Designing a minibinder for a bacterial SH3b domain

How does a binder meet a surface where long, positively charged side chains lie among small nonpolar ones? Charged groups give up water at a cost, while nonpolar patches need a close fit. This site, on a bacterial SH3b domain-containing protein, poses both problems.

The target sequence: MSRTIAASMLAICLAVPSLARAEADGPDSWAVTGVAGNDVLNIRAQPNATARIVGVIPPDGRDLANLGCTGIPSFAQWEQMSERARRAAGANRWCRIRYRDTEGWVRGKFLAEGS

The starting design, a 94-residue minibinder: QPSEEERRERERERERRYEEERMQKIEDAIDDAESPSAVQDPEIERLAAEIYAAIAADDFERFLALARQLLAALERNPDPRLRQLRRTIRQLIQ

Backbone model:
Amino acid sequence: MSRTIAASMLAICLAVPSLARAEADGPDSWAVTGVAGNDVLNIRAQPNATARIVGVIPPDGRDLANLGCTGIPSFAQWEQMSERARRAAGANRWCRIRYRDTEGWVRGKFLAEGS
Amino acid sequence: QPSEEERRERERERERRYEEERMQKIEDAIDDAESPSAVQDPEIERLAAEIYAAIAADDFERFLALARQLLAALERNPDPRLRQLRRTIRQLIQ
Repeated sequence: MSRTIAASMLAICLAVPSLARAEADGPDSWAVTGVAGNDVLNIRAQPNATARIVGVIPPDGRDLANLGCTGIPSFAQWEQMSERARRAAGANRWCRIRYRDTEGWVRGKFLAEGS
Repeated sequence: QPSEEERRERERERERRYEEERMQKIEDAIDDAESPSAVQDPEIERLAAEIYAAIAADDFERFLALARQLLAALERNPDPRLRQLRRTIRQLIQ
């Protein structure tokens, strides 16, 4: 009875903290912001504005899964950055997202935290 | 009574604040010109990204050099969607 319990419980506990760290780089999901009602937000194959468009998101789009962003400074770097530098890094950011059945890159300035 | 070194330090701070304001206005103009749905000119896209990176590094000399390159690229690009950006950068650099 006692031989099988200890090994299984230790492995389970170690795995959970690793999954929690994968979510530390922002919210779980995004909503679209700053897109005019007659416009759309492009989803791109690569993190730049000249990349192939693979989909679009309406101006009121929500539930964009956060799959990670470019240009995230380390905590040590961030702590040394001025507020202007932090804003410029954020403005330069591209985020990989999933919207419905489409995954790709969107410009970070058009994303706000999802409720 | 302020010393010469204190006076020089205040002048350097005023110059720094002026250049930070100019840098912010250029950043805002680039942000305002960005379209969520348009295809961007690759040279202008690259220069914009490098300008953001220079601002993020607090590298004023590189920022200014890149802003001049951006203006040159904008002067060569007749796209009417870039008209306001071109006008704004021209005013702030010249």

Every structure here is computed, and every verdict on binding is inferred from those models, never measured. Each round makes one change to the working design, the best so far, and is compared with it.

1. Does M23→Y damage binding? It doesn't; predicted binding improves. In the binder's first helix, tyrosine rests against target R84 as methionine did, and binder I55 gains a backbone hydrogen bond with that arginine. A flat aromatic ring may suit arginine's flat, charged end. Y23 enters the working design.

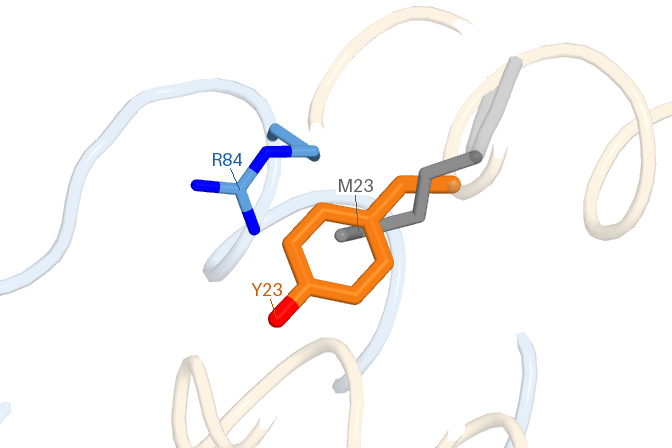
M23→Y beside target R84, with the old side chain gray, the new one orange and the target blue. Each close-up shows one of several predicted models, with close polar atoms joined by dashes; the discussion ignores those that don't recur across predictions.

2. After R86→A, how well does the binder bind? Probably about as well as before, by the prediction. Neither residue makes steady contact with the target from this spot in the fourth helix. Contacts shift elsewhere, with binder E27 replacing E20 as a salt-bridge partner of target R84, but R86 stays.

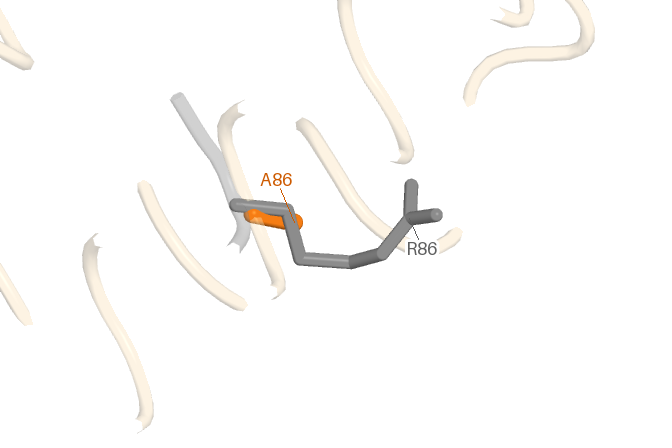
R86→A, with the old binder laid onto the new pose and no target residue near enough to draw.

3. May I ask whether S37→T is bad news for binding? Yes, the model says it is. In the loop between the first two helices, serine hydrogen-bonds to target D39 and, through a backbone contact, N42, while touching V40. Threonine keeps the D39 bond but loses the one to N42. Its extra methyl group may crowd a close-fitting spot, and S37 stays.

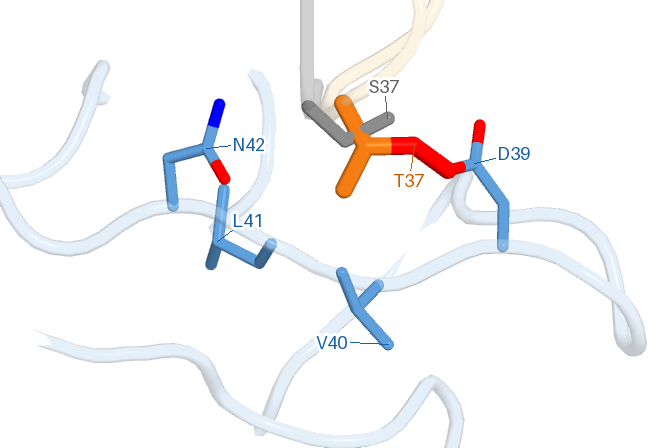
S37→T among target D39, V40, L41 and N42.

4. Any binding penalty from S35→D? Yes, a predicted penalty. This loop serine only grazes target D39 and F110. Aspartate puts a negative charge close to the negative D39, so repulsion is the likely cause. The change is dropped.

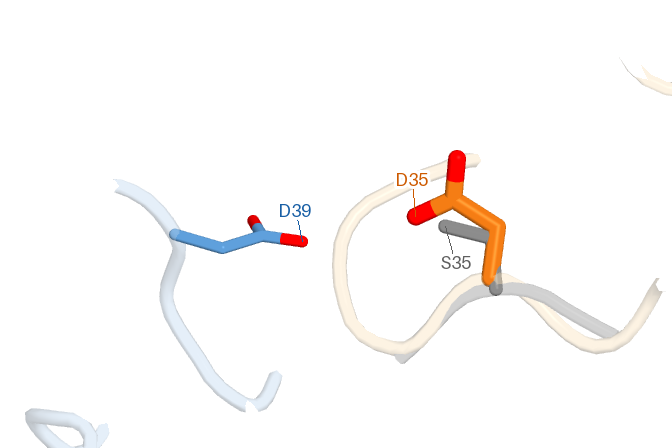
S35→D near target D39.

5. Does Y23→W harm binding? It does; modelled binding suffers. Tryptophan still lies against target R84, but binder I55 loses its backbone hydrogen bond there, and binder E45 loses its bond to the backbone of target A49. An aromatic ring alone is evidently not enough, and the larger one may fit less well. Y23 remains.

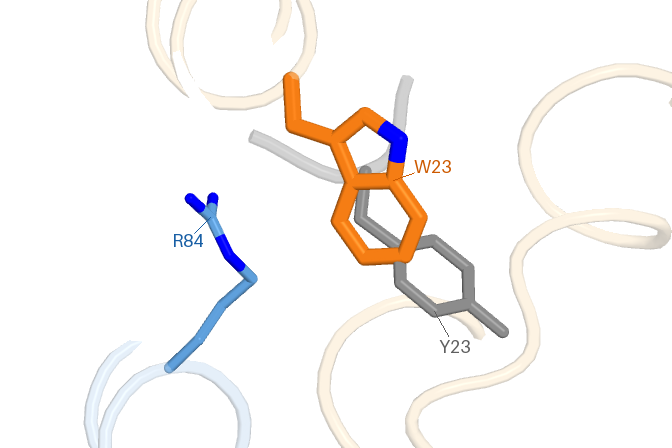
Y23→W beside target R84.

6. How does the binder fare after D41→R? It is expected to bind about as before. Both residues merely brush target T50 from the binder's loop, which may be why reversing the charge matters so little. The working design keeps D41.

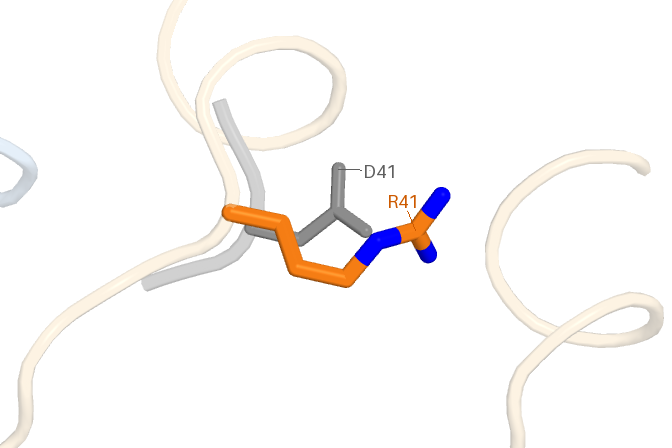
D41→R, with no target residue close enough to be shown.

7. Is Y52→T bad news for binding? Yes, very bad news in the prediction. From the second helix, tyrosine covers target A91 and N92, whereas the short threonine touches only A88. The backbone hydrogen bond between binder A49 and target N92 also goes. This patch seems to need a large side chain, so Y52 is kept.

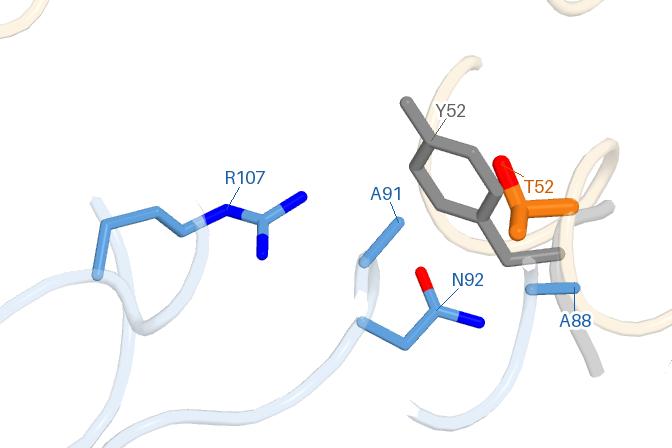
Y52→T with target A88, A91, N92 and R107.

8. Is there a binding penalty from E45→V? Yes, a large computed one. Glutamate, in the second helix, lies against target A49 and T50 and hydrogen-bonds to the A49 backbone. Valine keeps only the nonpolar contact with A49, and binder A38 loses its backbone bond with target R44. Valine probably lacks both the reach and the polar tip needed here, and it is discarded.

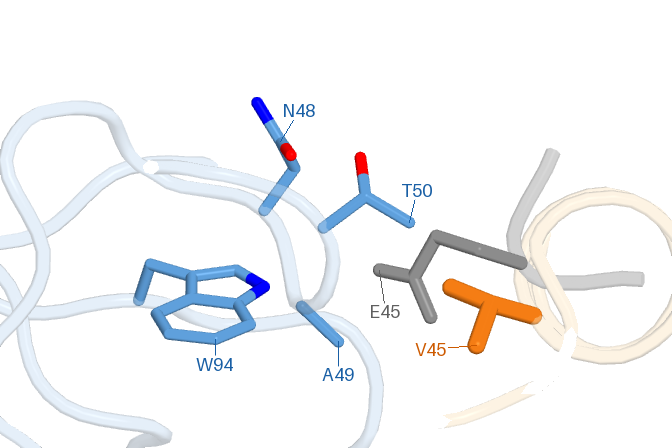
E45→V with target N48, A49, T50 and W94.

9. Does E34→Q damage binding? It doesn't; binding is predicted to improve. In the binder's loop, glutamine still rests on target R107 and K109 but gives up the salt bridge to R107. Binder E45 takes over that bridge, losing its bond to the target A49 backbone, while binder D31 loses its bridge to K109. Perhaps R107 is better paired with E45. Q34 is carried forward.

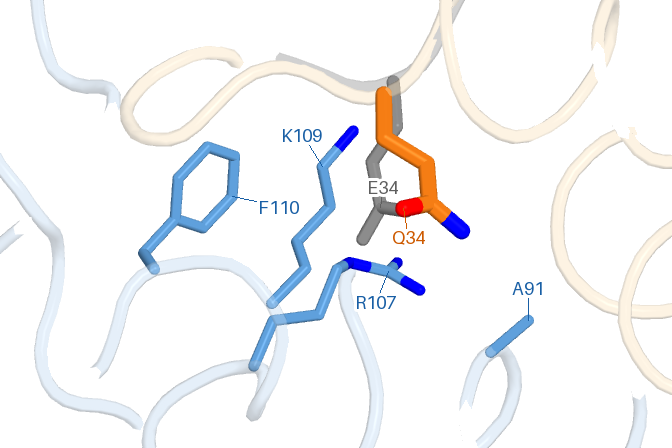
E34→Q with target A91, R107, K109 and F110.

10. After E45→Y, how well does the binder bind? Far less well, the model suggests. Tyrosine touches target N48 and A49 and hydrogen-bonds to W94, but loses the T50 contact and the R107 salt bridge. The new contacts apparently cannot replace what glutamate offers, and E45 stays.

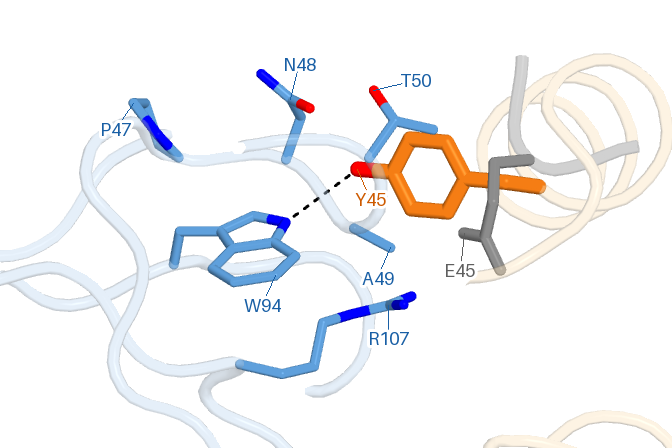
E45→Y with target N48, A49, T50, W94 and R107.

11. Might E45→R be bad news for binding? Yes, predicted binding is much worse. The model cannot place this variant with confidence, so its contacts are unknown. A positive charge where glutamate paired with target R107 would plausibly be repelled. E45 is retained.

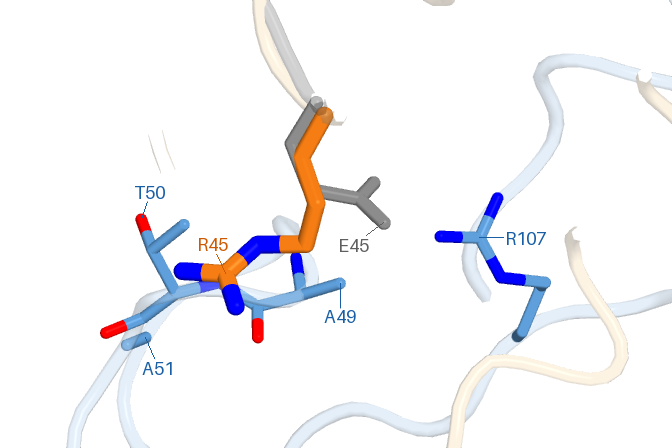
E45→R laid onto the earlier design's pose, with target A49, T50, A51 and R107.

12. Any binding penalty from E20→G? None is predicted, and no bonus either. Glutamate in the first helix lies against target R84 and forms a salt bridge with it, while glycine hardly reaches it. Binder D58 loses its bridge to R84 too, so these charge pairs appear dispensable. With nothing gained, E20 stays.

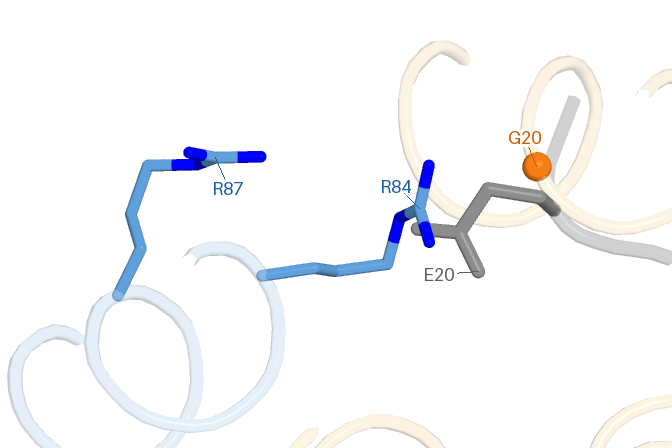
E20→G near target R84 and R87.

13. Does A38→L hurt binding? It doesn't; computed binding holds steady. Both loop residues make a backbone hydrogen bond with target R44, and leucine's larger side chain adds no contact of its own. The working design keeps A38.

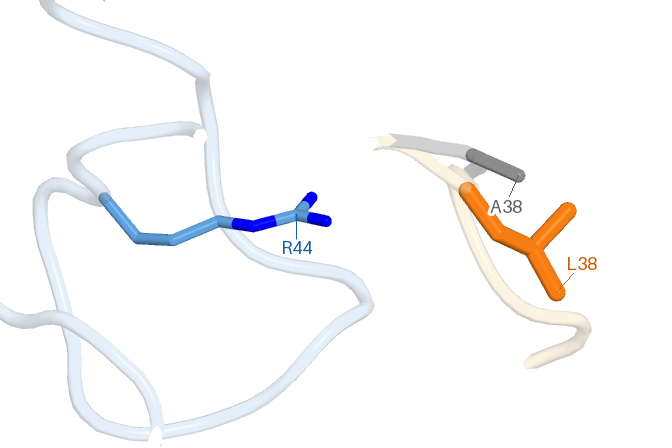
A38→L beside target R44.

14. How well does the binder bind after S37→I? Much less well, by the prediction. No reliable pose emerges to compare with serine's contacts to target D39, V40 and N42. Isoleucine is branched like threonine, but larger and without a hydroxyl, which fits the idea of a tight, polar spot. S37 remains.

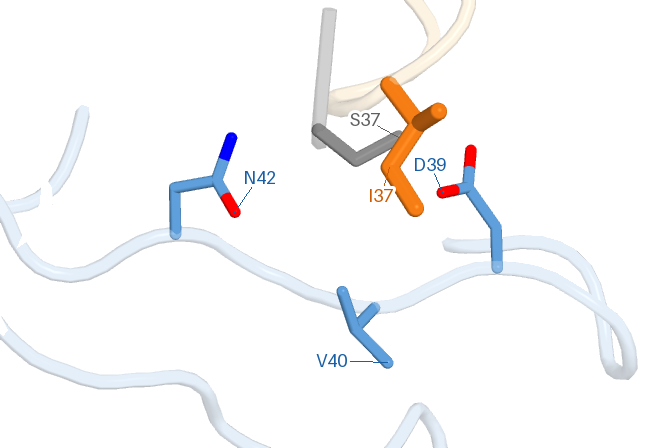
S37→I with target D39, V40 and N42.

15. May I ask if Q34→F is bad news for binding? Yes, in the model it is. Phenylalanine keeps the contact with target R107 but loses K109. A flexible polar side chain may sit between these charged residues more easily than a rigid ring, and Q34 stays.

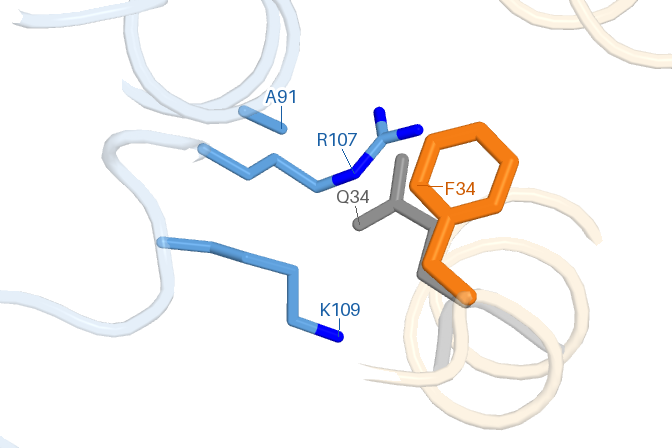
Q34→F with target A91, R107 and K109.

16. Does E27→M carry a binding penalty? None; it brings a predicted bonus. In the first helix, methionine lies on target R87 and A88 as glutamate did, without the R87 salt bridge. Binder D28 now supplies that bridge, D31 regains its bridge to target K109, and Y52 again touches A88. A nonpolar chain probably suits the alanine and the arginine's hydrocarbon stem. M27 joins the working design.

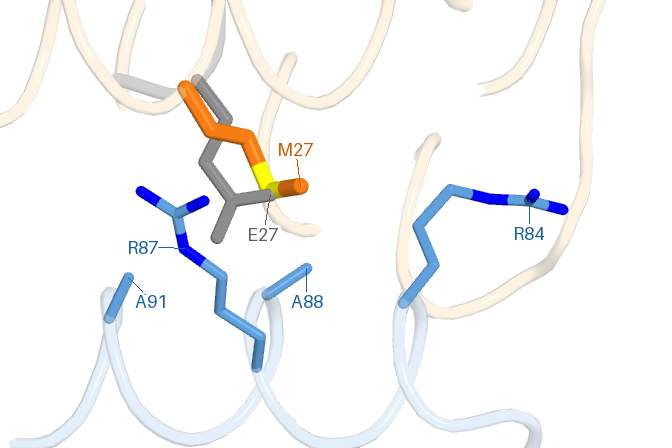
E27→M with target R84, R87, A88 and A91.

17. Does M27→Q damage binding? It does; expected binding falls. Glutamine also touches target R87 and A88, but binder Q24 loses its hydrogen bond to R87, and binder D31 switches its bridge from K109 to R87. Methionine's advantage thus seems to lie in being nonpolar, beyond simply being uncharged. M27 is kept.

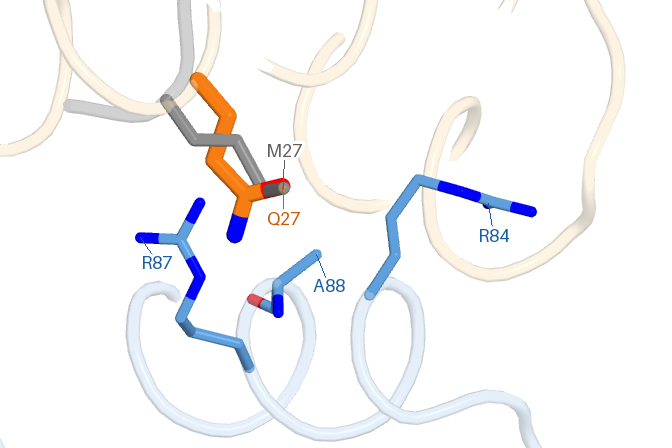
M27→Q with target R84, R87 and A88.

18. After E20→Y, how well does the binder bind? Far less well, the prediction says. Tyrosine touches target R84 without a salt bridge, and binder Q24 loses its bond to target R87. Since glycine gives up the same bridge harmlessly, the ring's bulk is the likelier culprit, though the contacts do not settle it. E20 stays.

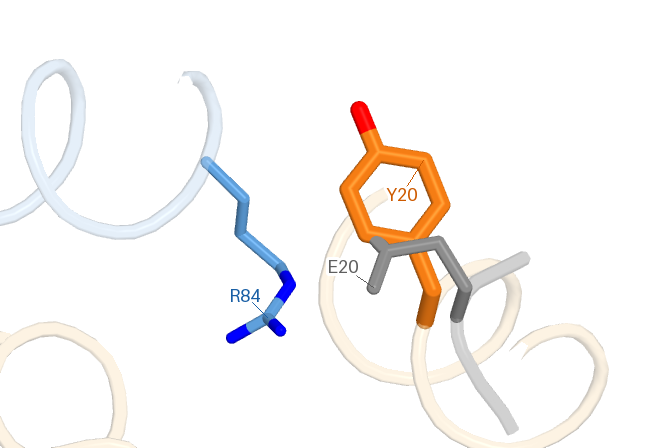
E20→Y beside target R84.

The best design overall comes from round 16 and carries M23→Y + E27→M + E34→Q. Its modelled interface is confident, and it is predicted to bind far better than the starting design.

The final sequence: QPSEEERRERERERERRYEEERYQKIMDAIDDAQSPSAVQDPEIERLAAEIYAAIAADDFERFLALARQLLAALERNPDPRLRQLRRTIRQLIQ

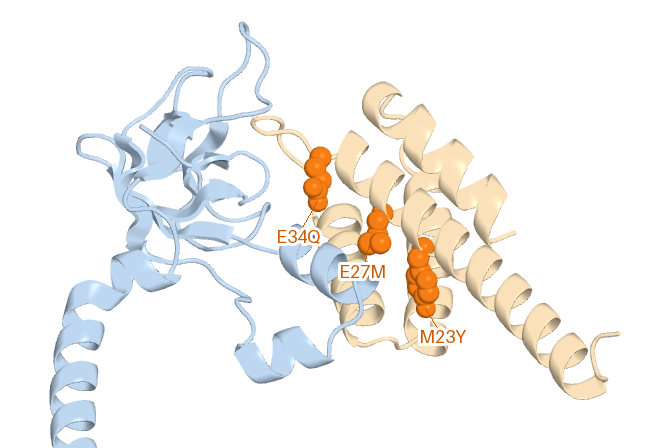
The final complex, with the target pale blue, the binder pale orange and the side chains that differ from the start as orange spheres.

What does this target want from a binder? Along its helical face, the predictions favor close packing: tyrosine at binder position 23 against target R84, methionine at 27 over R87 and A88, and a large side chain such as tyrosine at 52 over A88, A91 and N92. Near target R107, they favor neutral glutamine at binder position 34 and glutamate at 45, where every replacement tried fares far worse. In the binder's loop they favor a small serine at 37 for target D39 and N42. Its neighbor P36, never varied, rests on target V35, L41 and F110.

The predictions argue against a negative charge at binder position 35, branched side chains at 37, a short one at 52, polar ones at 27, tryptophan at 23, and the aromatic rings tried at 20 and 34. Binder positions 38, 41 and 86 tolerate the changes tested. Although the site is rich in arginine, a salt bridge does not always pay: two of the three retained changes remove a glutamate, and in each case another acidic binder residue takes up its arginine.